Designing a minibinder against ApaG

The target is protein ApaG from Pseudomonadota: MSAGVRVEVHVKPEYAEVHSDPGNRRYLFIYHVSIYNAGTVSVQLLSRYWQISDADGRVEEVQGDGVVGQQPVIAAGQAFYYHSFCVLETPVGCMQGSYRMSRPDDGEVFDVPIAAFTLAVPGSLN

The starting binder is: MKESEKALEKLKELIEEHLKGEYGENEEAEEEAKEKFNKAFEKLQKAPKEEKEEEFKEIKELIKKYLL

A model of the two together, with the target as the first chain:
């Protein structure tokens, strides 16, 4: 873990019913991400990695630069918020991953984990 | 208009508004993504019924690339 770095990632998913099409196995979820820099130095988000799984056992991986077209620099004590979406073929699934970040001051690169969270159409887990 | 076509239109609108709002100051990245999605949705809309599910896979790949 890099010196002076402490990054907290919180994700809140929600089901987007009006944009979904269950009859064609399309379940759209919006996920809201908060990336809080609790450390003492600035950090810059470079890339994201996601592992996405569904109820049929399908697993997909995503790797790409930035998030929503941005590579934000997040100062100590500040947060960066964004939201985006994921389409599943089942009413239940899971996302987890990591962000690749750097310290702009010295260019040191490190990974920040994104804890697994469930994507679920309301009522589908009962 | 069929329920599935209405859902696709709403999804297209959601993506368009999202790109406009979330891609911020990076106009080149926003325009690249917008062009790719527009072409993919046009192709899907013109596709025969039996090909629409396969054509939607392109939308899923663009979501993975630009949005996920």
């Amino acid at each position: 873990m890099s010196a002076g770095v402490r990054v907290e990632v919180h994700v809140k998913p929600e089901y987007a019913e009006v944009h979904s099409d269950p009859g064609n196995r399309r379940y759209l979820f919006i996920y809201h991400v908060s990336i809080y820099n609790a450390g003492t130095v600035s950090v810059q988000l470079l890339s994201r990695y996601w592992q996405i799984s569904d109820a049929d056992g399908r697993v997909e991986e995503v790797q790409g630069d930035g998030v929503v077209g941005q590579q934000p620099v997040i100062a100590a004590g500040q947060a960066f918020y964004y939201h985006s979406f994921c389409v599943l073929e089942t009413p239940v699934g899971c996302m987890q991953g990591s962000y690749r970040m750097s310290r702009p001051d010295d260019g040191e690169v490190f990974d920040v984990p994104i804890a697994a969270f469930t994507l679920a159409v309301p009522g589908s887990l009962n | 208009m069929k329920e599935s076509e209405k859902a696709l239109e709403k999804l297209k609108e959601l993506i368009e508004e999202h790109l406009k709002g979330e891609y911020g100051e990076n106009e080149e990245a926003e325009e690249e993504a917008k062009e790719k999605f527009n072409k993919a949705f046009e192709k899907l809309q013109k596709a025969p019924k039996e090909e629409k599910e396969e054509e939607f896979k392109e939308i899923k790949e663009l979501i993975k690339k630009y949005l996920l």

Every structure and every change in binding described here is a computer prediction, with nothing measured.

Problem: Are Ala7 to Glu and Glu22 to Gly, both in the binder's first helix, predicted to be harmful or helpful to the complex?

Solution: Harmful, so the starting design remains the incumbent, the best so far. Glu22 rests against target Val68 and His83 and hydrogen bonds with His83 and Gln70, while glycine only grazes that patch. Glu7 still touches target Asp21, but puts an acid beside an acid. Either substitution could be responsible.

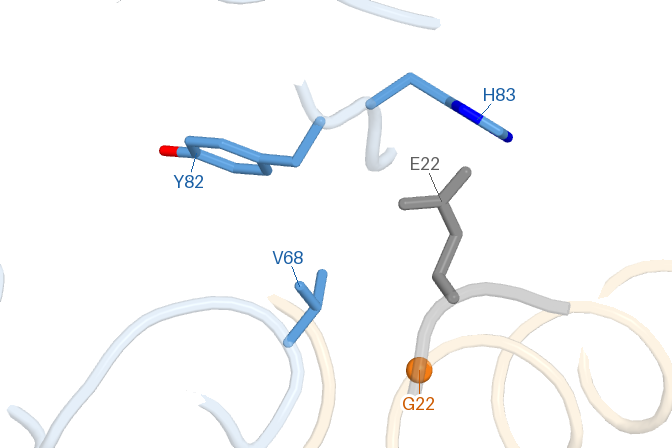
Glu22 to Gly near target Val68, Tyr82 and His83, with the old side chain gray, the new residue orange and the target's residues blue. Here and below, any dashes link polar atoms that lie close in one sampled model; the description keeps to bonds found in a majority of the models.

Problem: Would you expect Leu14 to Ile, in the first helix, and Lys64 to Glu, in the third, to destabilise the complex?

Solution: Yes, it is likely destabilised. Ile14 keeps leucine's contacts with target His19 and Phe85 and adds Ile30. Glu64, however, replaces a salt bridge to target Glu60 with two neighbouring negative charges, and loses contact with target Arg48 and Val62. Binder Glu22 also sheds its hydrogen bonds. The charge reversal is the more plausible cause.

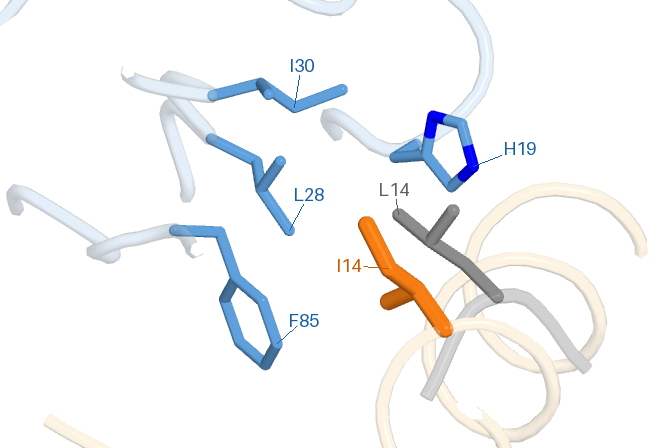
Leu14 to Ile, with target His19, Leu28, Ile30 and Phe85.

Problem: Do Phe56 to Tyr and Lys64 to Glu, both in the third helix, do anything to predicted binding?

Solution: Yes, they weaken it greatly. Tyr56 lies against target Arg26 just as phenylalanine does. Glu64 keeps its Arg48 and Val62 contacts this time, but again faces the like charge of target Glu60. That acid gains a salt bridge to binder Lys60, while binder His18, Glu22 and Asn26 each lose a hydrogen bond.

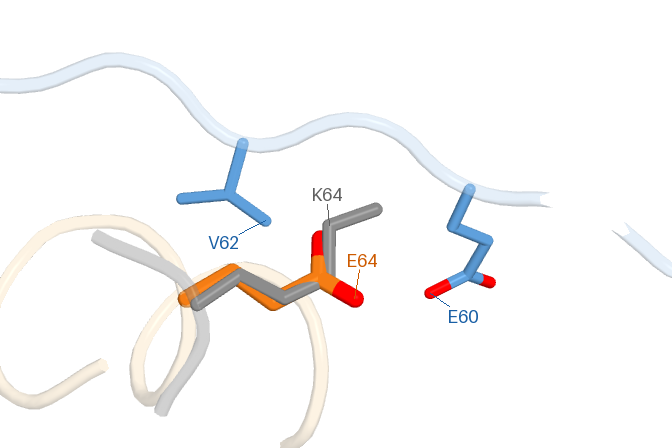
Lys64 to Glu, with target Glu60 and Val62.

Problem: Is the combination of Leu14 to Met, Phe56 to Ser and Ile63 to Leu harmful or helpful in the model?

Solution: Very harmful. No reliable binding position emerges, so there are no new contacts to read. In the incumbent, Leu14 covers target His19 and Phe85, Phe56 leans on target Arg26, and Ile63 skims target Phe85 and Val87. Losing the aromatic ring may matter, but the three effects cannot be separated.

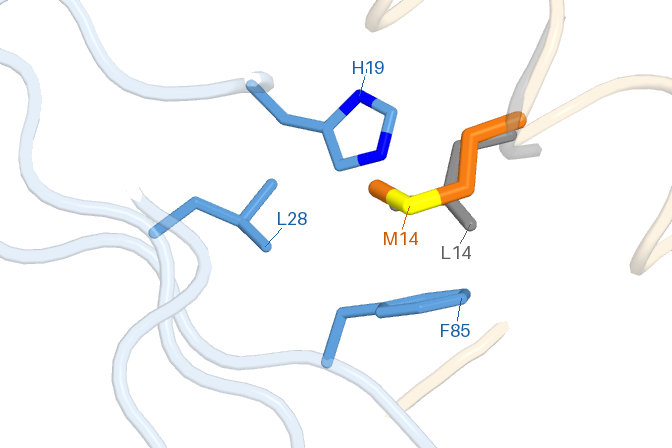
Leu14 to Met, with target His19, Leu28 and Phe85.

Problem: Would you expect Leu68 to Thr, at the binder's C-terminus, to destabilise the complex?

Solution: No, it is likely stabilised, and this candidate becomes the incumbent. Leucine nestles among target Tyr31, Ile52, Val62, Cys86 and Met95. Threonine keeps only Tyr31 from that packing, but its hydroxyl bonds to the backbone of target Phe85, and its own backbone adds target Arg48 to its existing partners, Tyr31 and Trp50. Binder Leu67 also forms a backbone-to-backbone bond with Phe85. A small polar residue seems to let the tail settle against the target's strand.

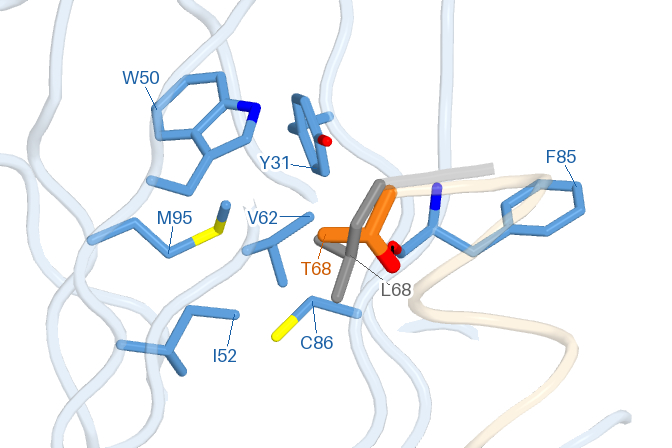
Leu68 to Thr, with target Tyr31, Trp50, Ile52, Val62, Phe85, Cys86 and Met95.

Problem: Does Glu22 to Asn do anything to modelled binding?

Solution: Not really, it is neutral, and the incumbent stays. The shorter asparagine loses both the packing and the hydrogen bond with target His83, yet still touches target Val68 and bonds to Gln70 through its backbone. Neither the negative charge nor the reach to His83 appears essential here.

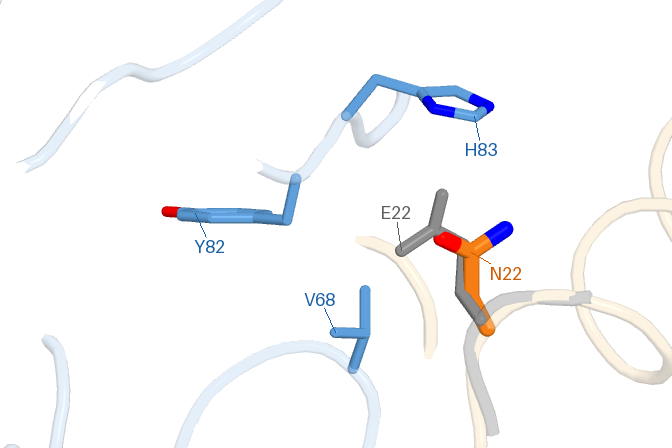
Glu22 to Asn, with target Val68, Tyr82 and His83.

Problem: Taken together, are Leu11 to Lys, Leu14 to Lys and Leu67 to Ala predicted to harm or help?

Solution: They harm severely, and the model cannot place the binder with confidence. In the incumbent, Leu11 touches target Leu28, while Leu14 and Leu67 both press on target Phe85. Putting two charges on this greasy face and trimming a third leucine probably removes much of its hydrophobic grip.

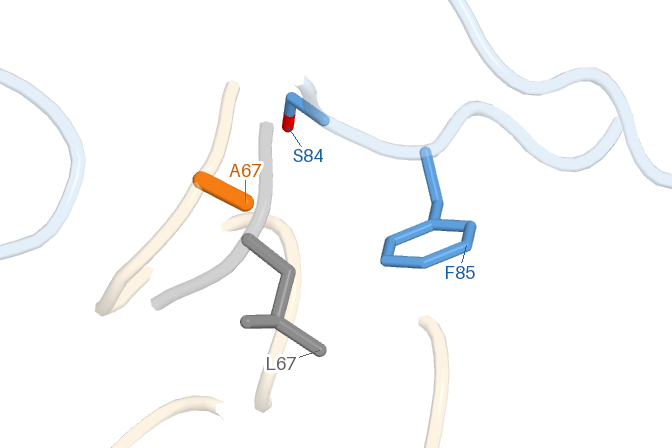
Leu67 to Ala, with target Ser84 and Phe85.

Problem: Would you expect Ala7 to Gly with Lys64 to Glu to destabilise the complex?

Solution: Yes, it is likely much less stable. Ala7 only brushes the target stretch from Val18 to Asp21, and glycine, which also tends to loosen helices, makes no lasting contact. Glu64 loses the backbone bond to target Arg48 and again sits beside target Glu60. Three losses now share this charge reversal, which suggests repulsion, although it never appears alone.

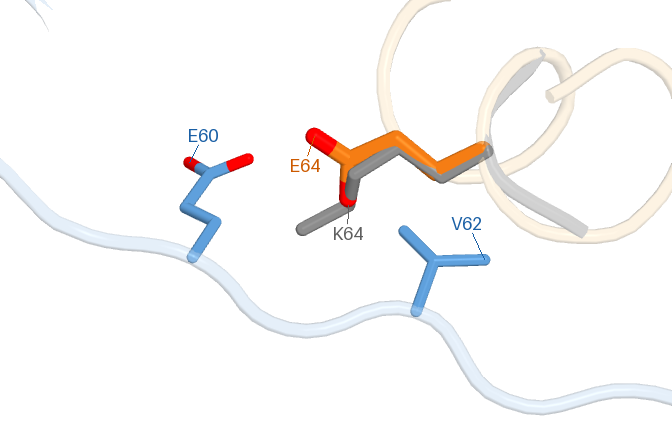
Lys64 to Glu, beside target Glu60 and Val62.

Problem: Do Ile15 to Arg and Asn26 to Leu do anything to binding in the prediction?

Solution: Yes, they weaken it sharply, leaving no trustworthy arrangement of the complex. Asn26, in the loop after the first helix, hydrogen bonds to the backbone of target Gly69, which a leucine side chain cannot do. Ile15 lies at the edge of target Phe85, where a long charged residue may fit poorly. Either could explain the loss.

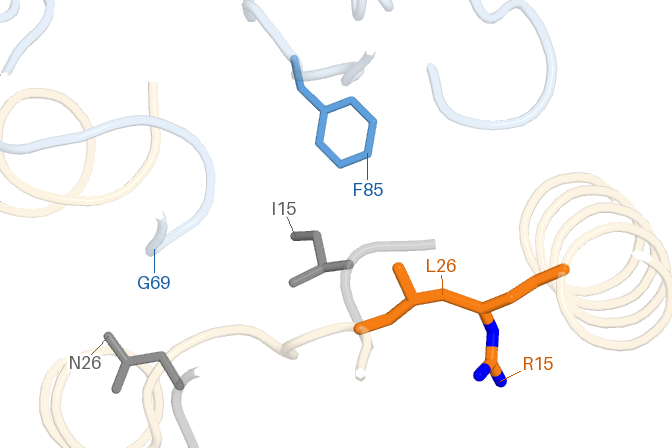
Asn26 to Leu and Ile15 to Arg, laid onto the earlier design's pose, with target Gly69 and Phe85.

Problem: Is pairing Leu14 to Ile with Glu22 to Asn expected to be harmful or helpful?

Solution: Neither; it is roughly neutral, and the incumbent holds. Ile14 preserves the packing on target His19 and Phe85, and Asn22 retains only its backbone bond to target Gln70. Since Asn22 alone is neutral, isoleucine seems acceptable at 14, which points further to Glu64 as the cause when those two appear together.

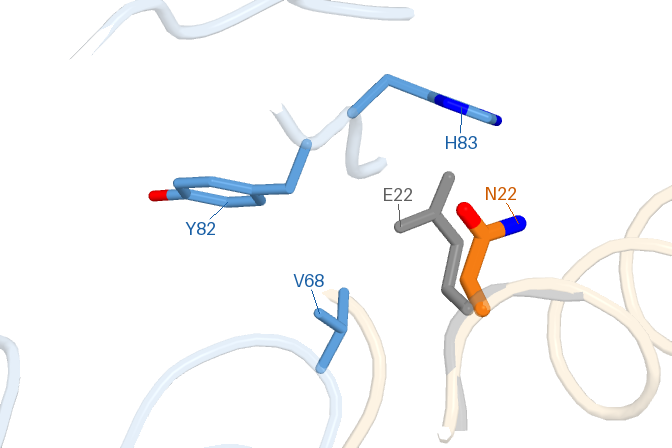
Glu22 to Asn, near target Val68, Tyr82 and His83.

Problem: Would you expect Thr68 to Tyr to destabilise the complex?

Solution: Yes, likely by a large margin. The ring gains packing on target Ile52, Val62, Phe85 and Cys86, and its hydroxyl reaches the Val87 backbone. But the tail loses both hydrogen bonds to the target Phe85 backbone, and binder residues 64 and 68 lose theirs to target Arg48. As with leucine, filling this pocket seems worth less than the tail's hydrogen bonds.

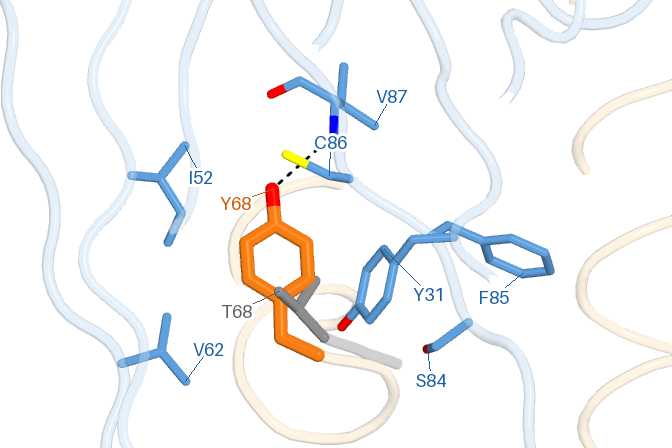
Thr68 to Tyr, with target Tyr31, Ile52, Val62, Ser84, Phe85, Cys86 and Val87.

Problem: Does Leu11 to Ile, in the first helix, do anything to computed binding?

Solution: Yes, it weakens it. Leucine touches target Leu28, whereas isoleucine touches target His19 instead. The two side chains are the same size, so shape is the likely issue: isoleucine branches closer to the backbone and suits a helix somewhat less well.

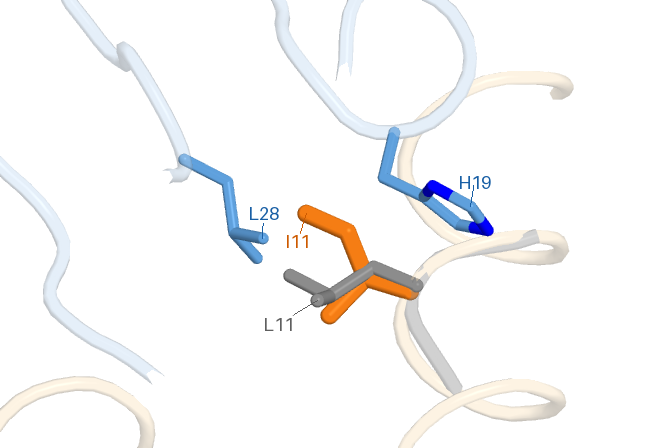
Leu11 to Ile, with target His19 and Leu28.

Problem: Is Ala7 to Ile predicted to be harmful or helpful?

Solution: Helpful, and it joins Thr68 in the incumbent. Where alanine hardly reaches the target, isoleucine packs against target His19 and Asp21, probably filling spare room with nonpolar surface. Binder Leu11 loses contact with target Leu28 here too, so that contact alone is unlikely to explain the previous result.

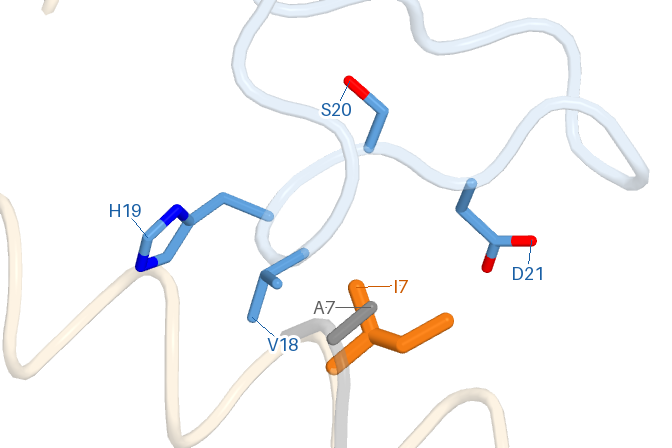
Ala7 to Ile, with target Val18, His19, Ser20 and Asp21.

Problem: Would you expect Ile15 to Leu with Lys64 to Ser to destabilise the complex?

Solution: Yes, it is likely destabilised. Leu15 makes firmer contact with target Phe85, but Ser64 offers target Glu60 only a hydrogen bond in place of a salt bridge. Binder Asn26 and Thr68 each lose a hydrogen bond, and binder Glu53 comes close to the like charge of target Glu89. Even without repulsion at 64, losing the positive charge may be costly.

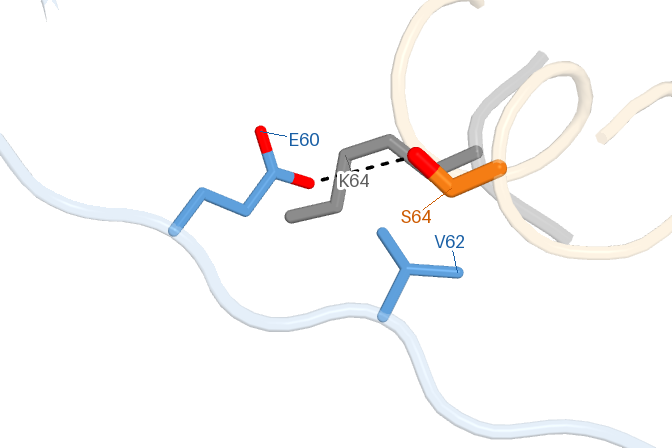
Lys64 to Ser, with target Glu60 and Val62.

Problem: Do Met1 to Gln and His18 to Ser do anything to predicted binding?

Solution: Yes, they strengthen it, and both pass into the incumbent. Residue 1 has no persistent target contact either way. Ser18 loses histidine's bond to the backbone of target His83, but keeps the bond to its side chain and still touches His83 and Phe85. Binder Ser4 gains hydrogen bonds to target Asp21 and Asn24, and Leu11 regains target Leu28. A smaller residue may seat the helix better, though neither substitution is tested alone.

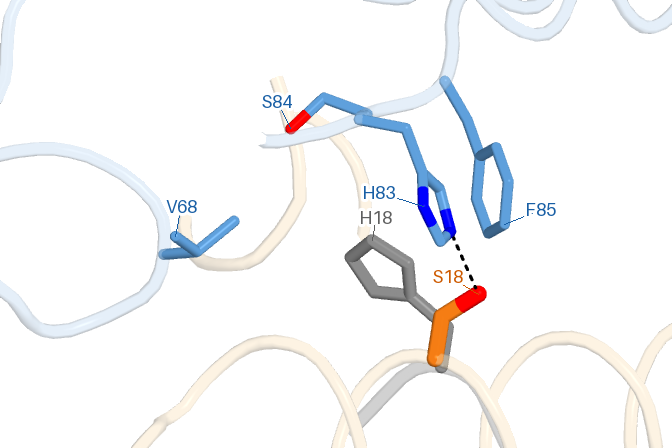
His18 to Ser, with target Val68, His83, Ser84 and Phe85.

Problem: Is Lys60 to Arg, in the third helix, harmful or helpful to the modelled complex?

Solution: Neither, so lysine stays. It forms a salt bridge with target Glu89, while arginine pairs with target Glu60 instead and adds a bond to the target Val87 backbone. Both lie against Val87. With an acid available in either direction, the two positive residues seem interchangeable.

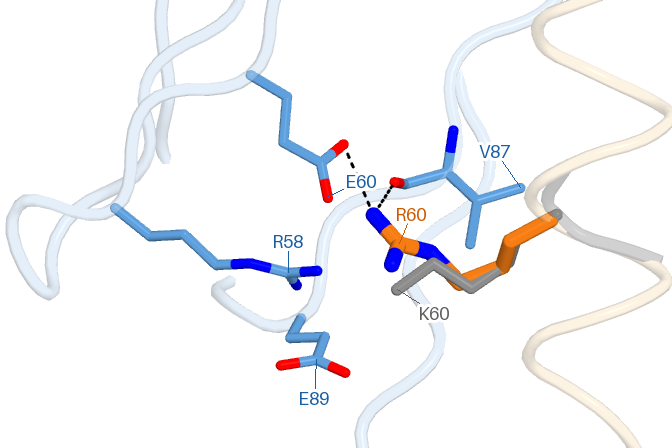
Lys60 to Arg, with target Arg58, Glu60, Val87 and Glu89.

Problem: Would you expect Ser4 to Arg and Tyr23 to Ile, at opposite ends of the first helix, to destabilise the complex?

Solution: Yes, the predicted loss is large. Arg4 loses serine's hydrogen bonds to target Asp21 and Asn24, and forms no salt bridge despite the nearby acid. Tyr23 covers target Val68 and Gly69, but isoleucine scarcely reaches Val68. Binder residues 11, 15 and 18 lose packing too, suggesting that the whole helix sits less snugly.

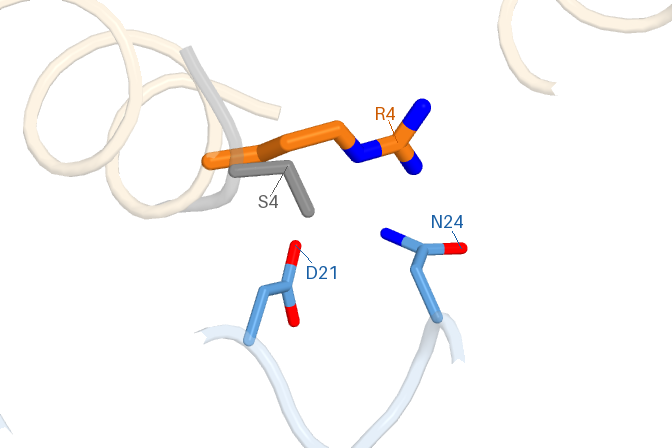
Ser4 to Arg, with target Asp21 and Asn24.

Problem: Do Ile15 to Leu, Glu22 to Gln and Leu67 to Phe do anything to expected binding?

Solution: Yes, they strengthen it, and all three are kept. Leu15 stays on target Phe85. Gln22 preserves the hydrogen bonds with target Gln70 and His83 without the charge, though it stops touching Tyr82. Phe67 loses the backbone bond to Phe85 but sets an aromatic ring against it, which may improve the packing. The contacts do not show which substitution earns the gain.

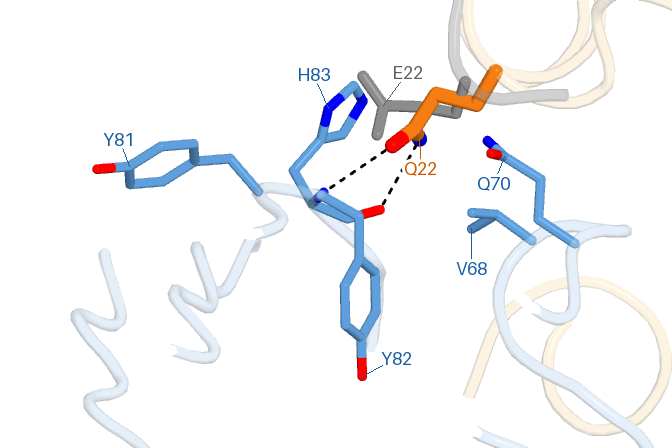
Glu22 to Gln, with target Val68, Gln70, Tyr81, Tyr82 and His83.

That candidate is the best overall, predicted to bind far better than the start. It carries Gln1, Ile7, Leu15, Ser18, Gln22, Phe67 and Thr68: QKESEKILEKLKELLEESLKGQYGENEEAEEEAKEKFNKAFEKLQKAPKEEKEEEFKEIKELIKKYFT

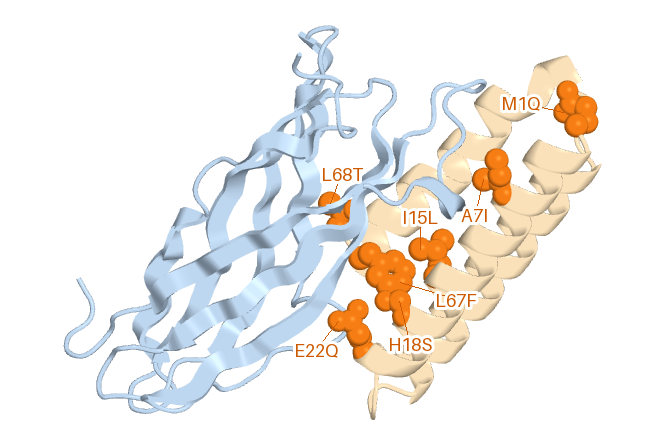
The whole final complex, with the target pale blue, the binder pale orange and the side chains that differ from the start as orange spheres.

The predictions favor a binder that surrounds target Phe85 with hydrophobic side chains, here Leu14, Leu15, Ile63 and Phe67, and extends that face with Ile7 against target His19 and Leu11 against target Leu28. At the C-terminus they favor small, polar threonine, hydrogen bonded to the target's strands, over leucine or tyrosine. These choices at 7, 11 and 68 rest on single substitutions.

Around that core, the favored design has lysine at 64 facing target Glu60, lysine or arginine at 60, and polar residues at 18 and 22 beside target His83. It also keeps Ser4, Tyr23, Asn26 and Phe56, although their support comes only from combined substitutions. On that same less certain footing, the predictions argue against an acid at 64, charges at 11, 14 or 15, and glycine at 7 or 22.